The target is an Asp23/Gls24 family envelope stress response protein from Actinomycetes.

Target sequence: MNSSGEVIAAILAALDTIDGLRPANTLGTEPPAWWPWDARGFAVDLTPTRVEVRVTAAQLPLTPLLDKAGEAVRAALAGTPWSDARVRLVVTELDAAAFDGEGRVT

Starting binder sequence: SNIIPEVDYDRIANQWARQGTATGLVFLAIFFTHVVEQANAQSPRQLRLLKKAIRKLKKAAKKLRKKTKSKKDKRAAKRVEKKSQELLDILNN

Predicted structure:
Amino acid sequence: MNSSGEVIAAILAALDTIDGLRPANTLGTEPPAWWPWDARGFAVDLTPTRVEVRVTAAQLPLTPLLDKAGEAVRAALAGTPWSDARVRLVVTELDAAAFDGEGRVT
Amino acid sequence: SNIIPEVDYDRIANQWARQGTATGLVFLAIFFTHVVEQANAQSPRQLRLLKKAIRKLKKAAKKLRKKTKSKKDKRAAKRVEKKSQELLDILNN
Repeated sequence: MNSSGEVIAAILAALDTIDGLRPANTLGTEPPAWWPWDARGFAVDLTPTRVEVRVTAAQLPLTPLLDKAGEAVRAALAGTPWSDARVRLVVTELDAAAFDGEGRVT
Repeated sequence: SNIIPEVDYDRIANQWARQGTATGLVFLAIFFTHVVEQANAQSPRQLRLLKKAIRKLKKAAKKLRKKTKSKKDKRAAKRVEKKSQELLDILNN
């Protein structure tokens, strides 16, 4: 889990464990048919010292979601070249489902 | 923790206010109410951006209240204006 692509995949897998969050759609369009990677990876920016992860929230309140996601992302970065990177976890949009208090189903 | 959680209040406000509907403004008021209840965990920069977004919501609600011909929308806009001011008062205290 050492390449940037592998780290992005690990971050996306970590986000998949969090109900109420999904990677933000930063492209606005479908990727080209020749694109071999998960298009959700465009929600993750990696530099040698920084990681930015952009998400859409489908639940409120945000604090417990962001705490869980932060723990999951930190675990995904552990043991990688980005383990000491500054990480921004940014909510950029809300899904209408975040406002459906009566629509919760157990 | 080396994780900095943030909320892009300006982008979220634009997402729902751009619809120009009472429903979108009510959703923002609900959202900001939740955020203000959790505001003690936010940085000074995030608090400034939150206040700015709530002021935008109040202004958008005032504009809707003055322009709409719908009594239902006017009542909703009035409630959003009042709620926005309540949230600002909490944050400024």

Every structure and binding outcome here comes from a computed prediction of the interface, not from a measurement.

Within the binder, the F31K replacement greatly decreases predicted affinity for the target. In the parent sequence, the best design so far, F31 extends from helix 2 into a hydrophobic patch formed by target L60, L62, L94 and F99. With lysine there, the model finds no reliable bound arrangement, probably because burying a charge among these side chains is costly.

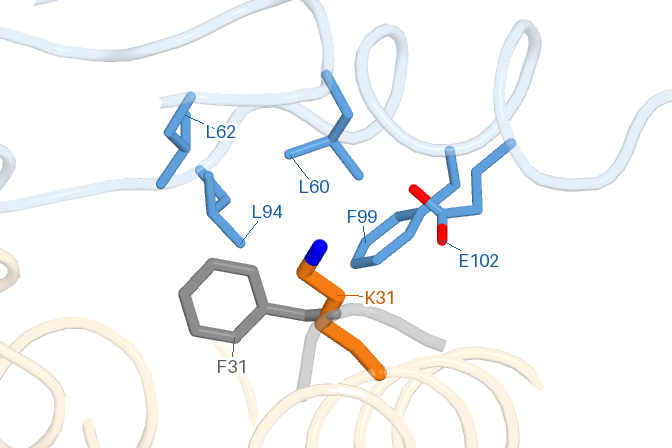
F31K is shown with the old side chain in gray, the new one in orange, and target L60, L62, L94, F99 and E102 in blue. Dashes in these pictures mark polar contacts in a single prediction; the description keeps to bonds found in a majority of the models.

For Q15E with F31L, the model expects binding to fall. Binder Q15, in helix 1, lies against target E93 and hydrogen-bonds to the backbone of L94. Glutamate loses that bond and only grazes the like-charged E93. At binder position 31, leucine still reaches target L94 and F99 but gives up L60 and L62. Either loss could account for the decline.

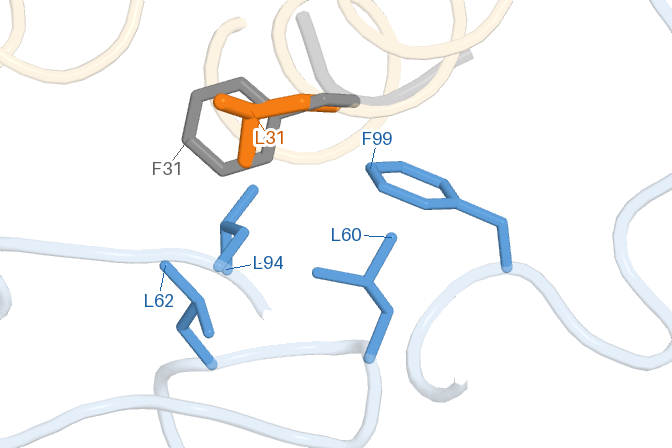
F31L is shown with target L60, L62, L94 and F99.

If D8E were made, binding would probably be compromised. This binder loop residue keeps its backbone hydrogen bond to target V91, and the longer side chain even adds contact with V90 and T92. The contacts therefore do not explain the drop.

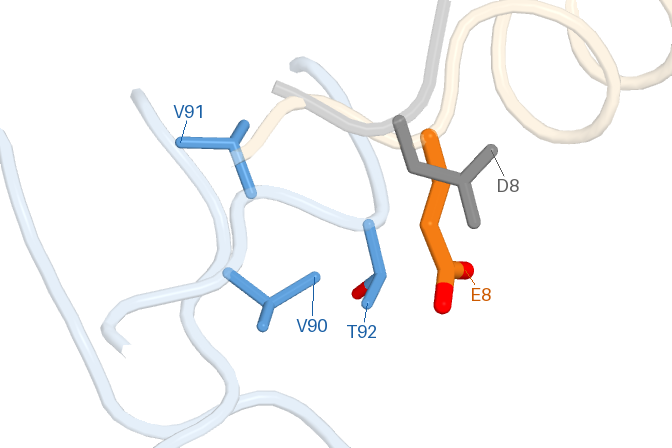
D8E is shown beside target V90, V91 and T92.

Together, S1K and W16N sharply decrease the binder's predicted affinity, and the candidate has no dependable modelled complex. Binder S1 only brushes target R74, whereas W16, in helix 1, rests on target A96 and F99. Trading that broad ring for a small polar amide is the likelier cause, although neither replacement is tested alone.

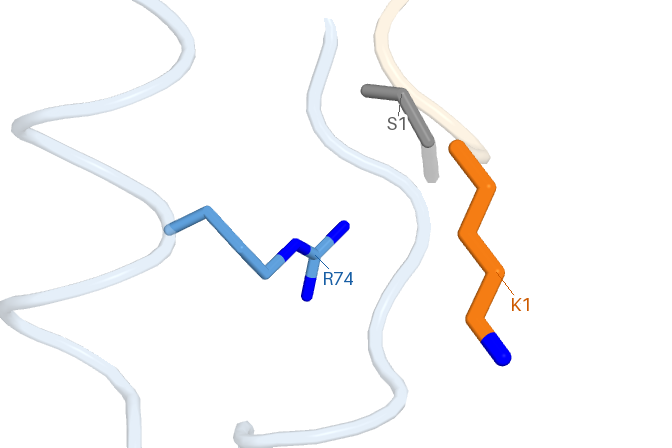
S1K is shown near target R74.

For A39P, the model expects binding to rise. Neither alanine nor proline at this loop position makes lasting contact with the target, but neighboring binder N40 gains a hydrogen bond to target T63. Proline restricts the backbone and may hold the loop in a shape that suits this bond. A39P joins the parent sequence.

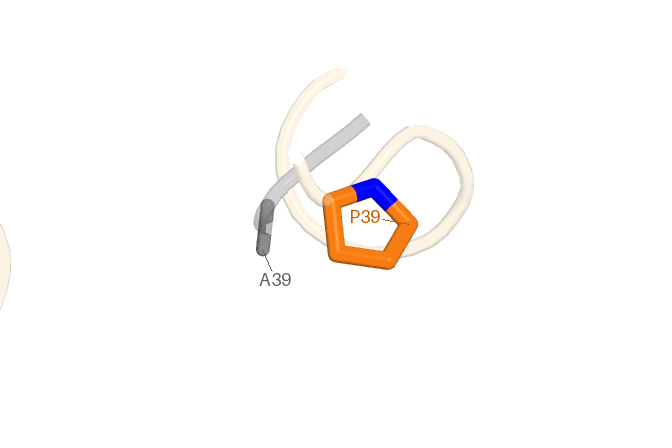
A39P is shown with no target residue close enough to draw.

If F27R and P44K were made, binding would probably be improved. In helix 2, arginine preserves the contact with target F99, plausibly because its long chain and flat charged tip both suit an aromatic ring. Binder position 44, in helix 3, has no stable partner before or after. Elsewhere, binder I12 gains target V91, while binder V7 eases away from target L62. The credit cannot be divided, and both replacements are carried forward.

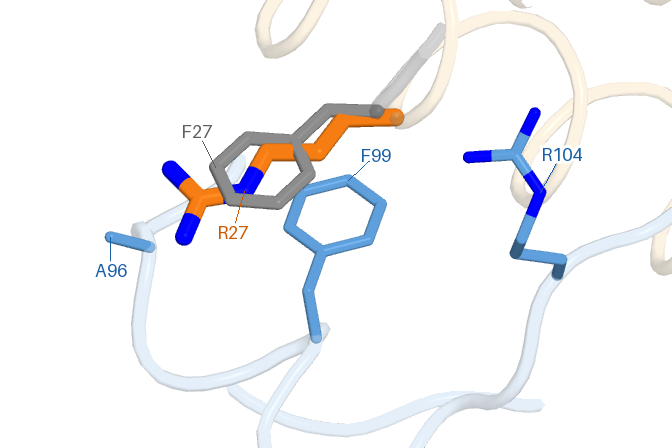
F27R is shown with target A96, F99 and R104.

The pair E6F and I12F greatly decreases predicted affinity, leaving no trustworthy placement of the binder. In strand 1, E6 forms a salt bridge with target R88, touches V90, and pairs its backbone with L89 and V91. Binder I12, in helix 1, nestles against target V91 through L94. Phenylalanine cannot supply the salt bridge and may be too bulky at position 12, so either replacement could be responsible.

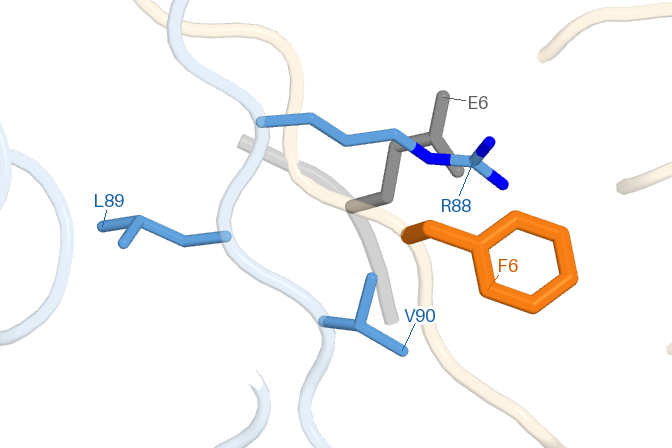
E6F is shown with target R88, L89 and V90.

For V7T, the model expects binding to fall. Both side chains at this strand 1 position only skim target L62 and V91, so the contacts offer no explanation. Threonine has nearly the shape of valine, but its hydroxyl may be poorly suited to these nonpolar neighbors.

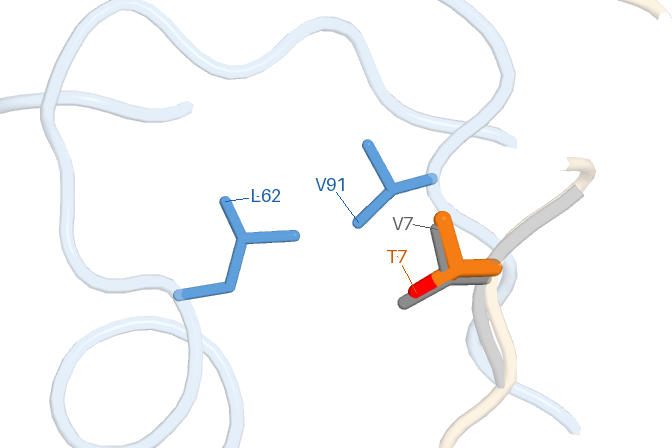
V7T is shown near target L62 and V91.

If F31Y were made, binding would probably be severely compromised. Tyrosine still meets target L60, L62, L94 and F99. However, binder R11 loses its salt bridge to target E93, and binder I12 and I30 lose target V91 and F99, respectively. The hydrophobic patch may be unable to accept the added hydroxyl without shifting the binder.

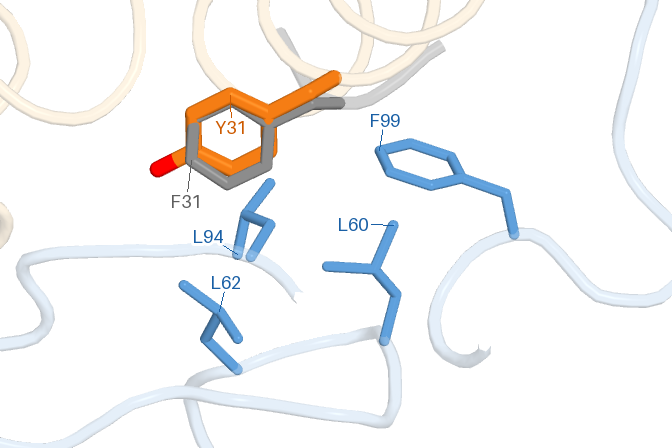
F31Y is shown among target L60, L62, L94 and F99.

The I3Y replacement leaves predicted affinity about the same. In strand 1, I3 touches target G70 and V87. Tyrosine adds target L66, D67 and L89, with hydrogen bonds to D67. Other contacts appear too, but binder N2 loses its backbone pairing with target V87, and binder P5 leaves target L66. Gains and losses seem to cancel, and the parent sequence keeps isoleucine.

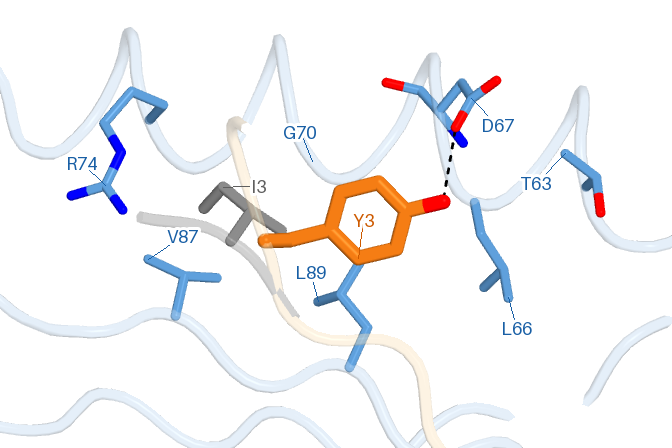
I3Y is shown with target residues including L66, D67, G70, V87 and L89.

For Q38I, the model expects binding to fall steeply. Both residues at this binder loop position lie against target P61, so the contacts leave the result unexplained. Isoleucine branches close to the backbone and lacks glutamine's hydrogen-bonding amide, and either difference might matter in a loop.

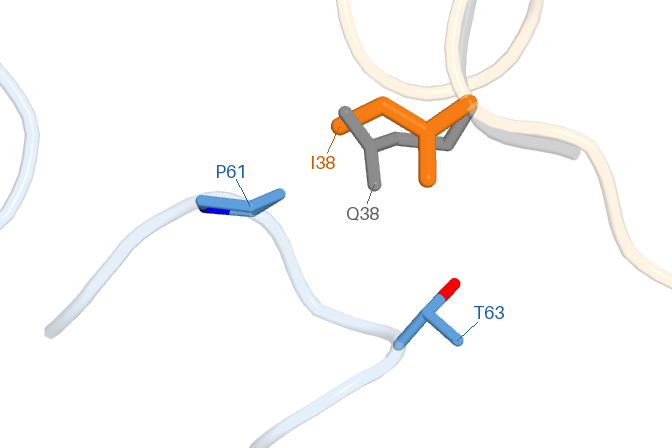
Q38I is shown beside target P61 and T63.

With D8A, binding would probably be much weaker. Alanine retains the backbone bond to target V91 and the contact with T92, although binder I12 loses target V91. Since glutamate also fares poorly, aspartate's particular length and charge may help organize the turn from strand 1 into helix 1.

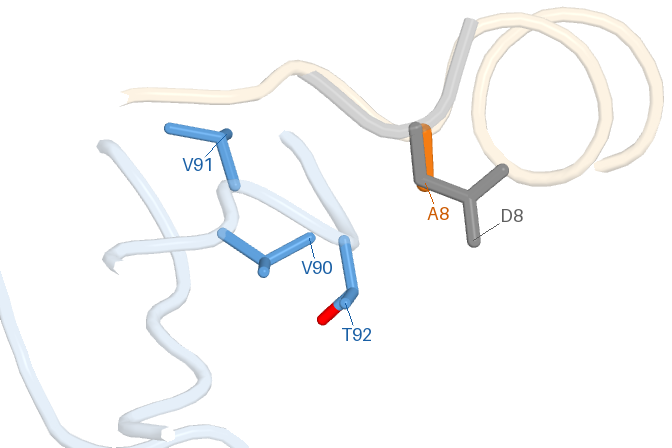
D8A is shown with target V90, V91 and T92.

Combining D8L with F31L greatly decreases predicted affinity. Binder L8 keeps the backbone bond and adds target V90, but binder L31 holds only L94 of the target's hydrophobic patch. Binder I12 and Q15 also lose contact with target V91 and E93, respectively. The result agrees with earlier candidates at both positions without separating their effects.

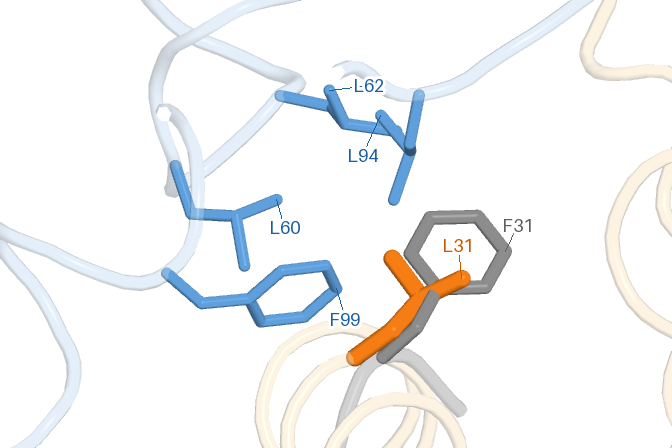
F31L is shown in this candidate beside target L60, L62, L94 and F99.

For H34V with R79V, the model expects binding to fall sharply. In helix 2, H34 leans on target L60 and E102 and hydrogen-bonds to the latter. Valine touches target L60 and P61 but cannot make that bond. Binder R79, in helix 4, has only a glancing contact with target V105 to lose. This points toward H34V as the cause, without proving it.

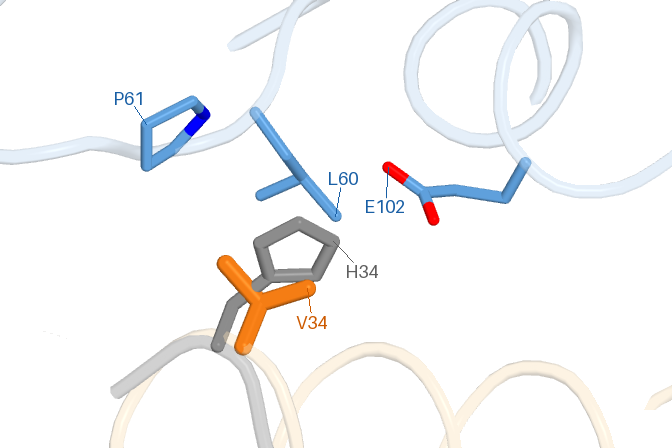
H34V is shown with target L60, P61 and E102.

If I12V and Q38I were made, binding would probably be badly compromised. Binder I12 spans target V91, T92, E93 and L94, whereas the shorter valine reaches only L94. Binder position 38 stays against target P61. Because Q38I alone already gives a large predicted loss, the cost of I12V remains unknown.

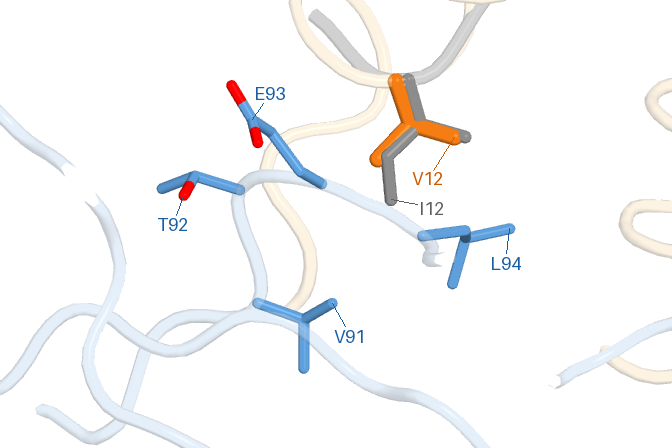
I12V is shown with target V91, T92, E93 and L94.

Together, V35E and Q42M increase the binder's predicted affinity. Neither original residue engages the target consistently. Afterward, E35 in helix 2 just reaches target L62, while M42 in the loop still has no regular partner. Binder V7, V26 and H34 gain target L62, V105 and P61, respectively, as binder Q38 leaves P61. The benefit may come from a resettling of the interface, and both replacements are kept.

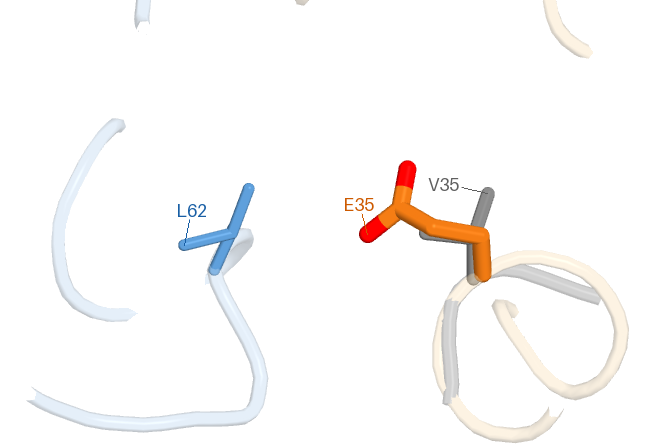
V35E is shown near target L62.

The best design overall carries F27R, V35E, A39P, Q42M and P44K. It is predicted to bind far better than the starting binder, and its interface is modelled with confidence.

Final binder sequence: SNIIPEVDYDRIANQWARQGTATGLVRLAIFFTHEVEQPNAMSKRQLRLLKKAIRKLKKAAKKLRKKTKSKKDKRAAKRVEKKSQELLDILNN

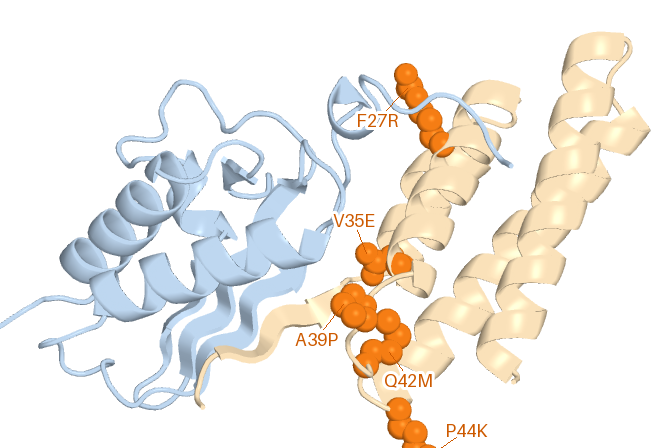
The final complex is shown with the target in pale blue, the binder in pale orange, and the side chains that differ from the start as orange spheres.

For this target, the predictions favor a binder that pairs a strand with the target's own and covers the adjoining hydrophobic surface with helices. Binder N2, I4, E6 and D8 make backbone bonds along target V87, L89 and V91. Complementary charges accompany them, with binder E6 facing target R88 and binder R11 facing target E93. Position 8 favors aspartate and position 7 prefers valine to threonine, while position 3 accepts isoleucine or tyrosine.

On the binder's helices, the clearest preference is for phenylalanine at 31, against target L60, L62, L94 and F99. Isoleucine at 12, tryptophan at 16, and the hydrogen-bonding Q15 and H34 also appear worth keeping, though that evidence comes from paired replacements. Arginine is accommodated at 27. In the loop after helix 2, the predictions favor proline at 39 and glutamine at 38, which hydrogen-bonds to target T63 in the final design.

The predictions argue against lysine, tyrosine and probably leucine at binder position 31, against isoleucine at 38, and against giving up aspartate at 8, even for a side chain that touches more of the target.